Interviewer: A phenylalanine on a strand stands out in this site, where two helices of a 93-residue minibinder meet it. The target is a putative AbiEi antitoxin of a type IV toxin-antitoxin system from Halanaerobium.

The target sequence is: MDPTIYNKIKNIFERNNGYARTKDILEADIHSSHLYKLQEEGDISRIKRGLYRWNGDEFNSNTELIEVSNIVPNGVICLLSALSYYDLTTTNPCKYYIAIHRDEHRPKLPDYPSISIFYFADKQFNTGIKEVDIGGVRLKYMIKRKQFVTVLD

The starting binder is: SEAARLTAQVRALSDDLNDFRDEVAEGGDETPKEQFRTILSFAKRISSLHDQAADSKELSDDERDKLLESLGNMMAELVETKETVAEEYRRNN

Computed backbone of the complex, before any changes:
């Protein structure tokens, strides 16, 4: 592979915290065949149709919460699946529960991690949503009502 | 009817959830780890009924919306209960 093209692709993954969408590659005028080549060589993995993860360690992309946020980018994590985010345990949960707006189409999900989708109307989203940075990715998760300025330990 | 069946199941689940939330608030016998396991069990039960209501071909749009609203509210209540258990765990560890 042309090293210039390789480095352009690597930079796209870097600025997205180790992830890239096919559309990001095409918008950079890079033929999608290069994604197929990188996948064959083991440099990237396809998470689902149109979404790829960089397999190397250089972008610190190993947090499951970051991967879940890329799989369902408009989702709100119901905190049941974010227990490890609060540093309460040393293990990731086996299943993530993610709320999306009722009008959204059901997202395509990979076999792993295990994700269940809930369809919320606007009023369920008014219970409280917090955004935090983890590894340069802003995550949304549901919080307790009347604690909109809760400091998470 | 399917609407009546699902409504009865959601009400029964809501009653069970309220009992669990009362036990958490009053300091029941369970450890925080047991309480987290119970929380995840409720999440699975809510998700199952949510999928049944969302996928049903026999519900009117109004019946579906009411069931999904109830299940969504129950999930929000479960998140609140999880935070109560998490606060207790941190205080004791």
């Amino acid at each position: 592979m042309d090293p210039t093209i390789y480095n352009k692709i690597k930079n796209i993954f870097e600025r997205n915290n180790g992830y890239a969408r096919t559309k990001d590659i095409l918008e950079a005028d890079i033929h999608s065949s290069h994604l197929y080549k990188l996948q064959e060589e083991g440099d990237i993995s396809r998470i689902k149709r149109g979404l790829y993860r960089w397999n190397g360690d250089e972008f610190n992309s190993n947090t499951e919460l970051i991967e879940v946020s890329n799989i369902v980018p408009n989702g709100v994590i119901c905190l049941l699946s974010a227990l490890s985010y609060y540093d309460l345990t040393t293990t990731n949960p086996c299943k993530y529960y993610i709320a999306i707006h009722r009008d959204e189409h059901r997202p395509k999900l990979p076999d792993y991690p295990s994700i269940s989708i809930f369809y919320f109307a606007d009023k369920q989203f008014n219970t409280g949503i917090k955004e935090v940075d983890i590894g340069g990715v802003r995550l949304k998760y549901m919080i307790k009502r009347k604690q909109f300025v809760t400091v998470l330990d | 009817s399917e609407a009546a069946r699902l409504t009865a199941q959601v009400r029964a689940l809501s009653d069970d959830l309220n009992d669990f939330r009362d036990e958490v608030a009053e300091g029941g016998d369970e450890t925080p780890k047991e309480q987290f396991r119970t929380i995840l069990s409720f999440a699975k039960r809510i998700s199952s009924l949510h999928d049944q209501a969302a996928d049903s071909k026999e519900l009117s749009d109004d019946e579906r919306d009411k069931l999904l609203e109830s299940l969504g509210n129950m999930m929000a209540e479960l998140v609140e209960t999880k935070e109560t258990v998490a606060e207790e765990y941190r205080r004791n560890n």

Designer: That is the target's Phe118, contacted by the binder's Ile46, Ser47 and His50 on helix 2 and Met75 on helix 3. Every structure and binding effect we discuss is computed, not measured.

Interviewer: Would swapping the starting binder for the M75W+E83F variant improve our hit?

Designer: No, it's a large predicted setback. The binder's Met75 nestles among the target's Cys78, Leu80, Tyr97, Phe118 and Phe120, while Glu83 hydrogen-bonds to the backbone of target Lys144. The variant can't be placed reliably, so its contacts are unknown. Tryptophan may be too bulky, but either mutation could be responsible.

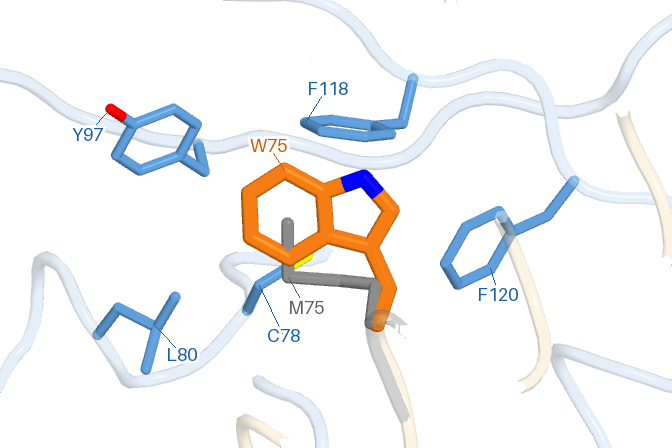
M75W is laid onto the earlier design's pose, with the old side chain gray, the new one orange, and target Cys78, Leu80, Tyr97, Phe118 and Phe120 blue. In every panel, a dashed line is a polar contact in that particular model; the text goes by what most predictions agree on, which may be fewer bonds.

Interviewer: Does K44E+E80Q retain less affinity than the starting binder?

Designer: No, it's predicted to hold more, and it becomes the working design. On helix 2, Lys44 only grazes target Tyr97, whereas Glu44 hydrogen-bonds to it and forms a salt bridge with target Lys95. On helix 3, Gln80 trades a salt bridge with target Arg145 for hydrogen bonds to the backbone of Ile143 and Arg145. Either change could help.

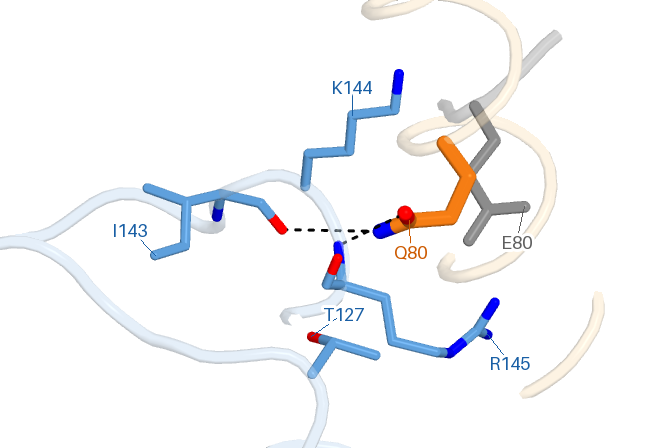
E80Q is shown with target Thr127, Ile143, Lys144 and Arg145.

Interviewer: Is D51F+M75F predicted to strengthen or weaken binding?

Designer: To weaken it greatly. Position 51 on helix 2 hardly reaches the target with either side chain. Phe75 loses methionine's contact with target Phe120, and the binder's Glu77 loses its salt bridge to target Arg145. I suspect a rigid ring fits this hydrophobic patch less well than a flexible chain.

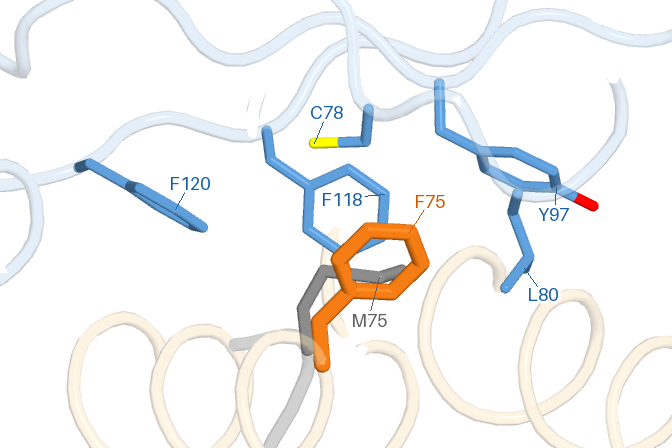
M75F is shown with target Cys78, Leu80, Tyr97, Phe118 and Phe120.

Interviewer: Is D65P+L78Y something I'd regret ordering?

Designer: Probably; predicted binding gets worse. Tyr78 makes fuller contact with target Leu79 than leucine does, but Pro65 gives up aspartate's salt bridge to target Arg102. Proline also lacks the backbone hydrogen a helix uses for bonding, so it may disturb helix 3.

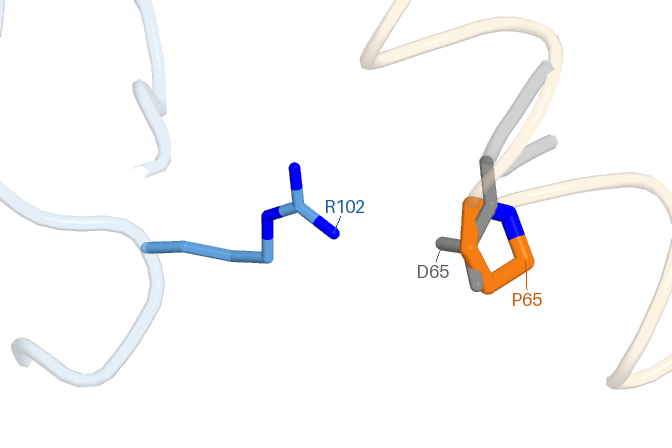
D65P is shown with target Arg102.

Interviewer: Is the working design a worse binder after E69D+K82D?

Designer: No, it's predicted to bind better, and both helix 3 mutations carry forward. Glu69 has a backbone hydrogen bond with target Gln124, while Asp69 pairs with the positive charges of target Arg102 and Lys123. Asp82 keeps lysine's contact with target Leu79 and adds hydrogen bonds to the backbone of Ser81 and Ala82. These lie near the start of a target helix, where exposed amide groups often welcome aspartate, though this round doesn't separate the two mutations.

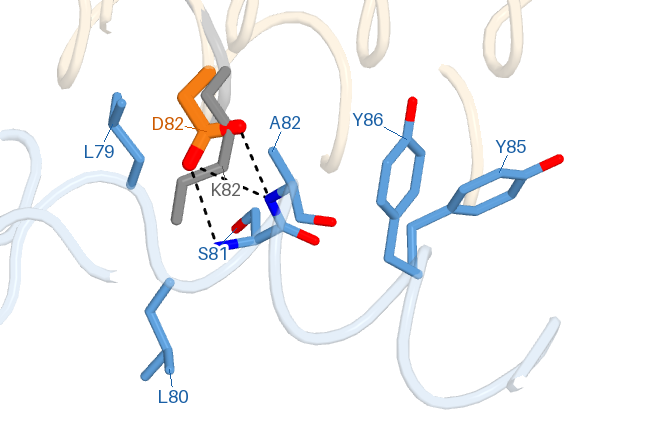
K82D is shown with target Leu79, Leu80, Ser81, Ala82, Tyr85 and Tyr86.

Interviewer: Briefly, what is the expected effect of A76I+Y89L?

Designer: It's expected to enhance binding, so both join the working design. On helix 3, Ala76 scarcely reaches the target, whereas Ile76 rests against its Phe120 and Gln124. Leu89 contacts target Tyr85, as tyrosine does. Better filling of the space beside Phe120 is a plausible reason, even though the binder's Asp69 loses its bridge to target Lys123.

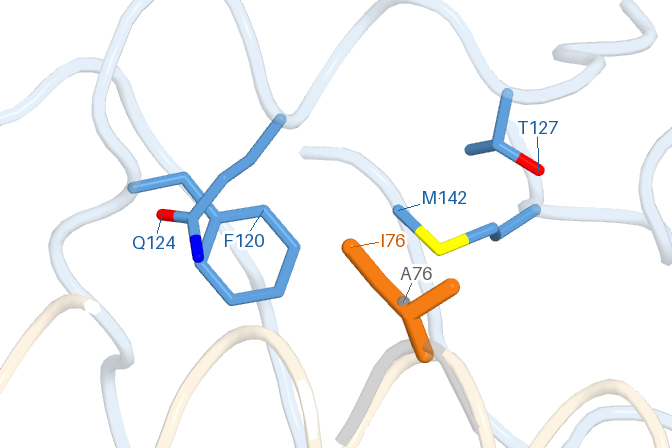
A76I is shown with target Phe120, Gln124, Thr127 and Met142.

Interviewer: Would switching to D65Y+I76M improve our hit?

Designer: No, the prediction is a setback. Tyr65 lies against target Arg102 but can't replace aspartate's salt bridge. Met76 keeps target Gln124 while exchanging Phe120 for Thr127. Losing either the charge pair or the contact with that ring could explain it.

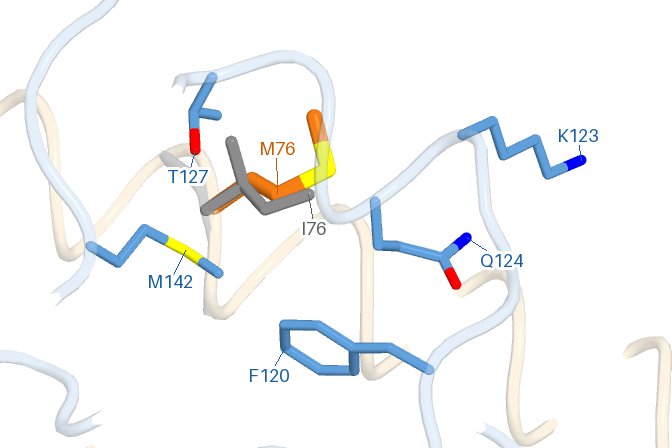
I76M is shown with target Phe120, Lys123, Gln124, Thr127 and Met142.

Interviewer: Does S47I+H50M retain less affinity than the working design?

Designer: Yes, its predicted affinity is lower. The binder's Ser47 hydrogen-bonds to target Ser116, and His50 to the backbone of target Tyr119. Both replacements still touch Phe118, but those bonds vanish, as does the contact between binder Ile46 and that ring. This strand seems to need polar partners as well as hydrophobic cover.

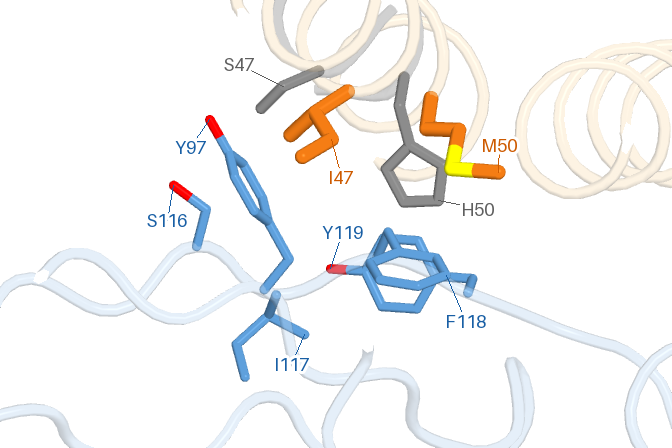
S47I+H50M is shown with target Tyr97, Ser116, Ile117, Phe118 and Tyr119.

Interviewer: Should A43Y+L78A strengthen or weaken binding?

Designer: It's predicted to weaken it. Ala43 on helix 2 sits against target Tyr97, and tyrosine there also reaches target Leu79. But shortening Leu78 removes its own contact with Leu79, and the binder's Met75 and Val79 lose theirs too. The new ring apparently can't replace that packing and may displace it.

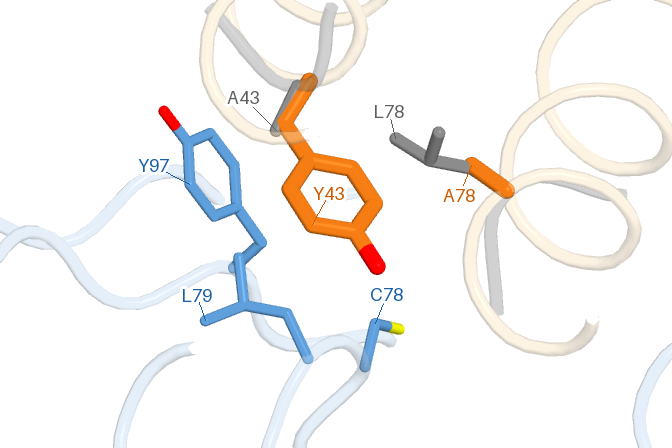
A43Y+L78A is shown with target Cys78, Leu79 and Tyr97.

Interviewer: Would I regret ordering D55Y+E87Q?

Designer: Not really; predicted binding is about unchanged, and the working design stays. On helix 2, Tyr55 replaces a salt bridge to target Arg106 with packing and hydrogen bonds to Arg106 and Tyr119. On helix 3, Gln87 drops the salt bridge to target Lys144. Either these bridges matter little or the gains and losses cancel.

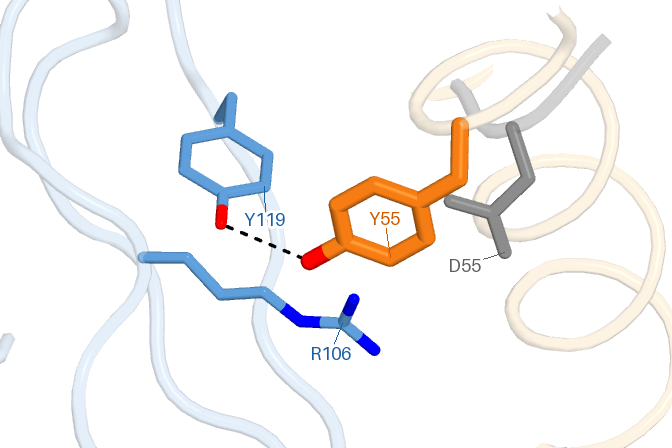
D55Y is shown with target Arg106 and Tyr119.

Interviewer: Is it a worse binder after K33F+G72F?

Designer: Yes, it's predicted to bind far worse. Position 33 on helix 2 touches target Tyr85 either way. Gly72 on helix 3 only skims the surface, while Phe72 meets the target's Ala99, Phe118, Phe120, Gln124 and Met142. However, binder Met75 comes away from target Leu79 and Phe120. Despite its new contacts, the ring may be crowding an area that already fits.

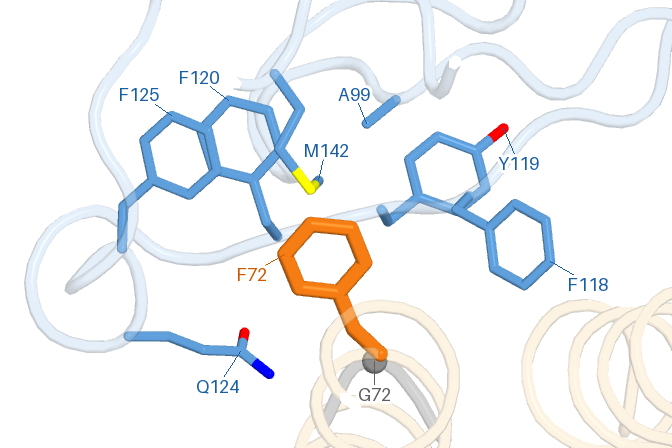
G72F is shown with target Ala99, Phe118, Phe120, Gln124 and Met142.

Interviewer: For my report, what should A43Q+D55L do to binding?

Designer: It's expected to diminish it. Gln43 extends beyond alanine's contact with target Tyr97 to Leu79 and Phe118, while binder Val79 loses target Cys78 and Leu79. Leu55 gives up the Arg106 salt bridge with no lasting contact in return. Both larger residues at position 43 accompany lost packing nearby, which suggests limited room, though neither appears alone.

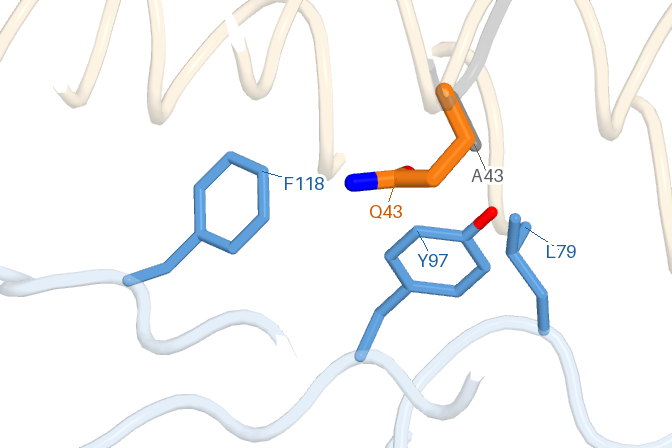
A43Q is shown with target Leu79, Tyr97 and Phe118.

Interviewer: Would swapping the working design for R37Q+D69F be an improvement?

Designer: No, it's a predicted setback. On helix 2, Gln37 loses arginine's backbone hydrogen bond with target Tyr86. Phe69 spreads over target Ala121, Lys123 and Gln124 and keeps the backbone bond with Gln124, but forfeits the Arg102 salt bridge. The added surface seems not to repay those polar losses.

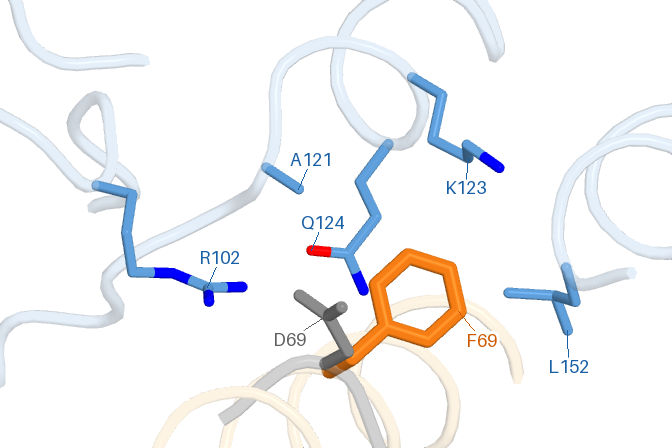
D69F is shown with target Arg102, Ala121, Lys123, Gln124 and Leu152.

Interviewer: Does D69L+E87Q hold less affinity than the working design?

Designer: Yes, it's computed to retain less. Leu69 lies against target Gln124, but the salt bridges from position 69 to target Arg102 and from 87 to target Lys144 both disappear. Because E87Q also features in a neutral round, I lean toward the loss of Asp69 as the cause.

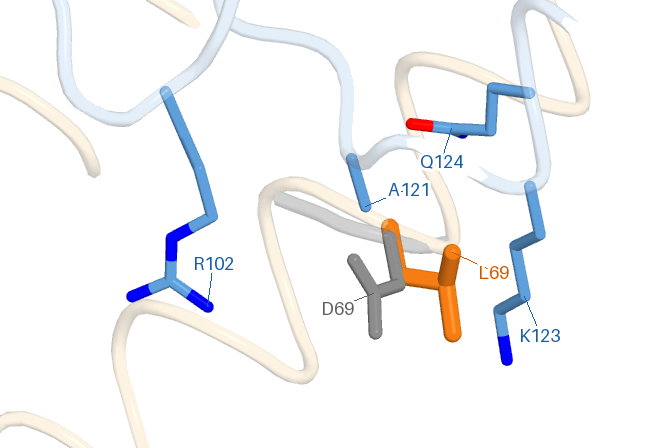
D69L is shown with target Arg102, Ala121, Lys123 and Gln124.

Interviewer: Is E83D+L89E predicted to strengthen or weaken binding?

Designer: Neither; predicted binding stays about the same, so neither mutation is kept. The shorter Asp83 loses target Ile143 but stays against Lys144 and hydrogen-bonds to its backbone. Glu89 only brushes target Tyr85, suggesting that leucine's packing there contributes little.

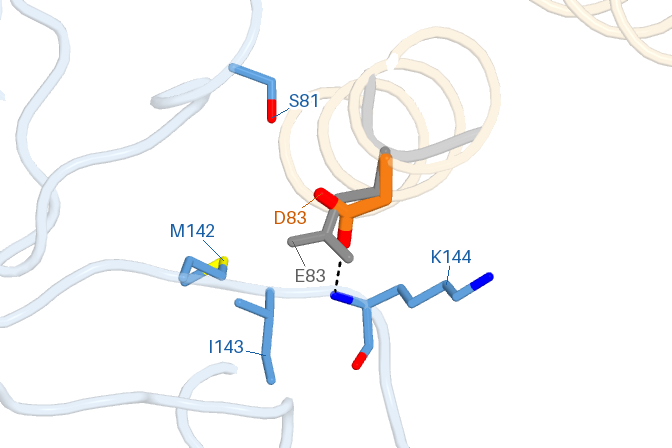
E83D is shown with target Ser81, Met142, Ile143 and Lys144.

Interviewer: Binding-wise, would I regret E83P+L89G?

Designer: Not really; modelled binding is essentially unchanged, and the working design stands. Pro83 loses glutamate's packing on target Ile143 and hardly reaches Lys144, while Gly89 lets go of target Tyr85. Both residues usually destabilize helices, and the contacts don't clearly explain this tolerance.

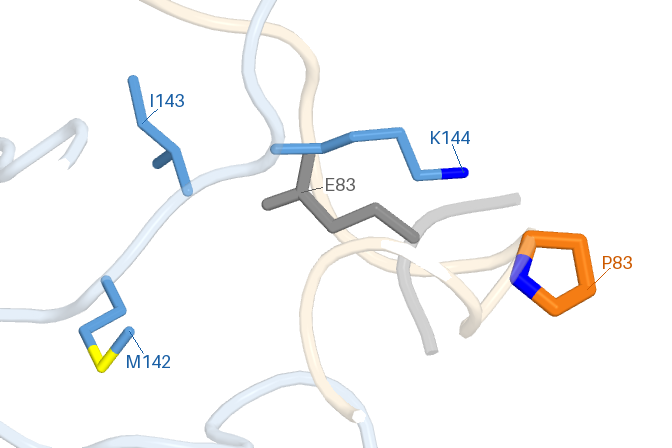
E83P is shown with target Met142, Ile143 and Lys144.

Interviewer: Which design ranks best overall?

Designer: The one carrying K44E+E69D+A76I+E80Q+K82D+Y89L. It's predicted to bind far better than the start, with a confidently modelled interface.

Its sequence is: SEAARLTAQVRALSDDLNDFRDEVAEGGDETPKEQFRTILSFAERISSLHDQAADSKELSDDERDKLLDSLGNMMIELVQTDETVAEELRRNN

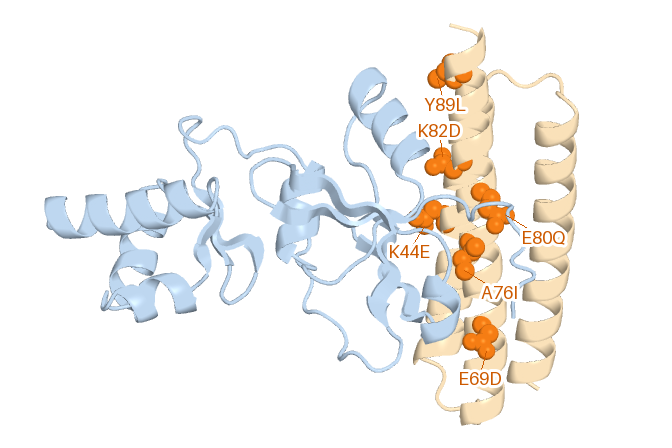
The whole final complex is shown with the target pale blue, the binder pale orange, and side chains that differ from the start as orange spheres.

Interviewer: What does this target want from a binder?

Designer: The mutations come in pairs, so individual roles are inferred. The predictions favor a closely fitted aliphatic center, with the binder's Met75, Ile76, Leu78 and Val79 covering the target's Cys78, Leu79, Phe118 and Phe120, and small residues at binder positions 43 and 72.

Around that center, they favor acids facing the target's positive charges: Glu44 opposite Lys95, and Asp65 and Asp69 opposite Arg102. They also favor hydrogen bonds from binder Ser47 and His50 to the target's strand, and from Asp82 to the backbone of target Ser81 and Ala82. Binder positions 83 and 89 appear more forgiving.

They disfavor aromatic rings at binder positions 72 and 75, larger side chains at 43, and trading the polar partners at 47, 50, 65 and 69 for hydrophobic surface.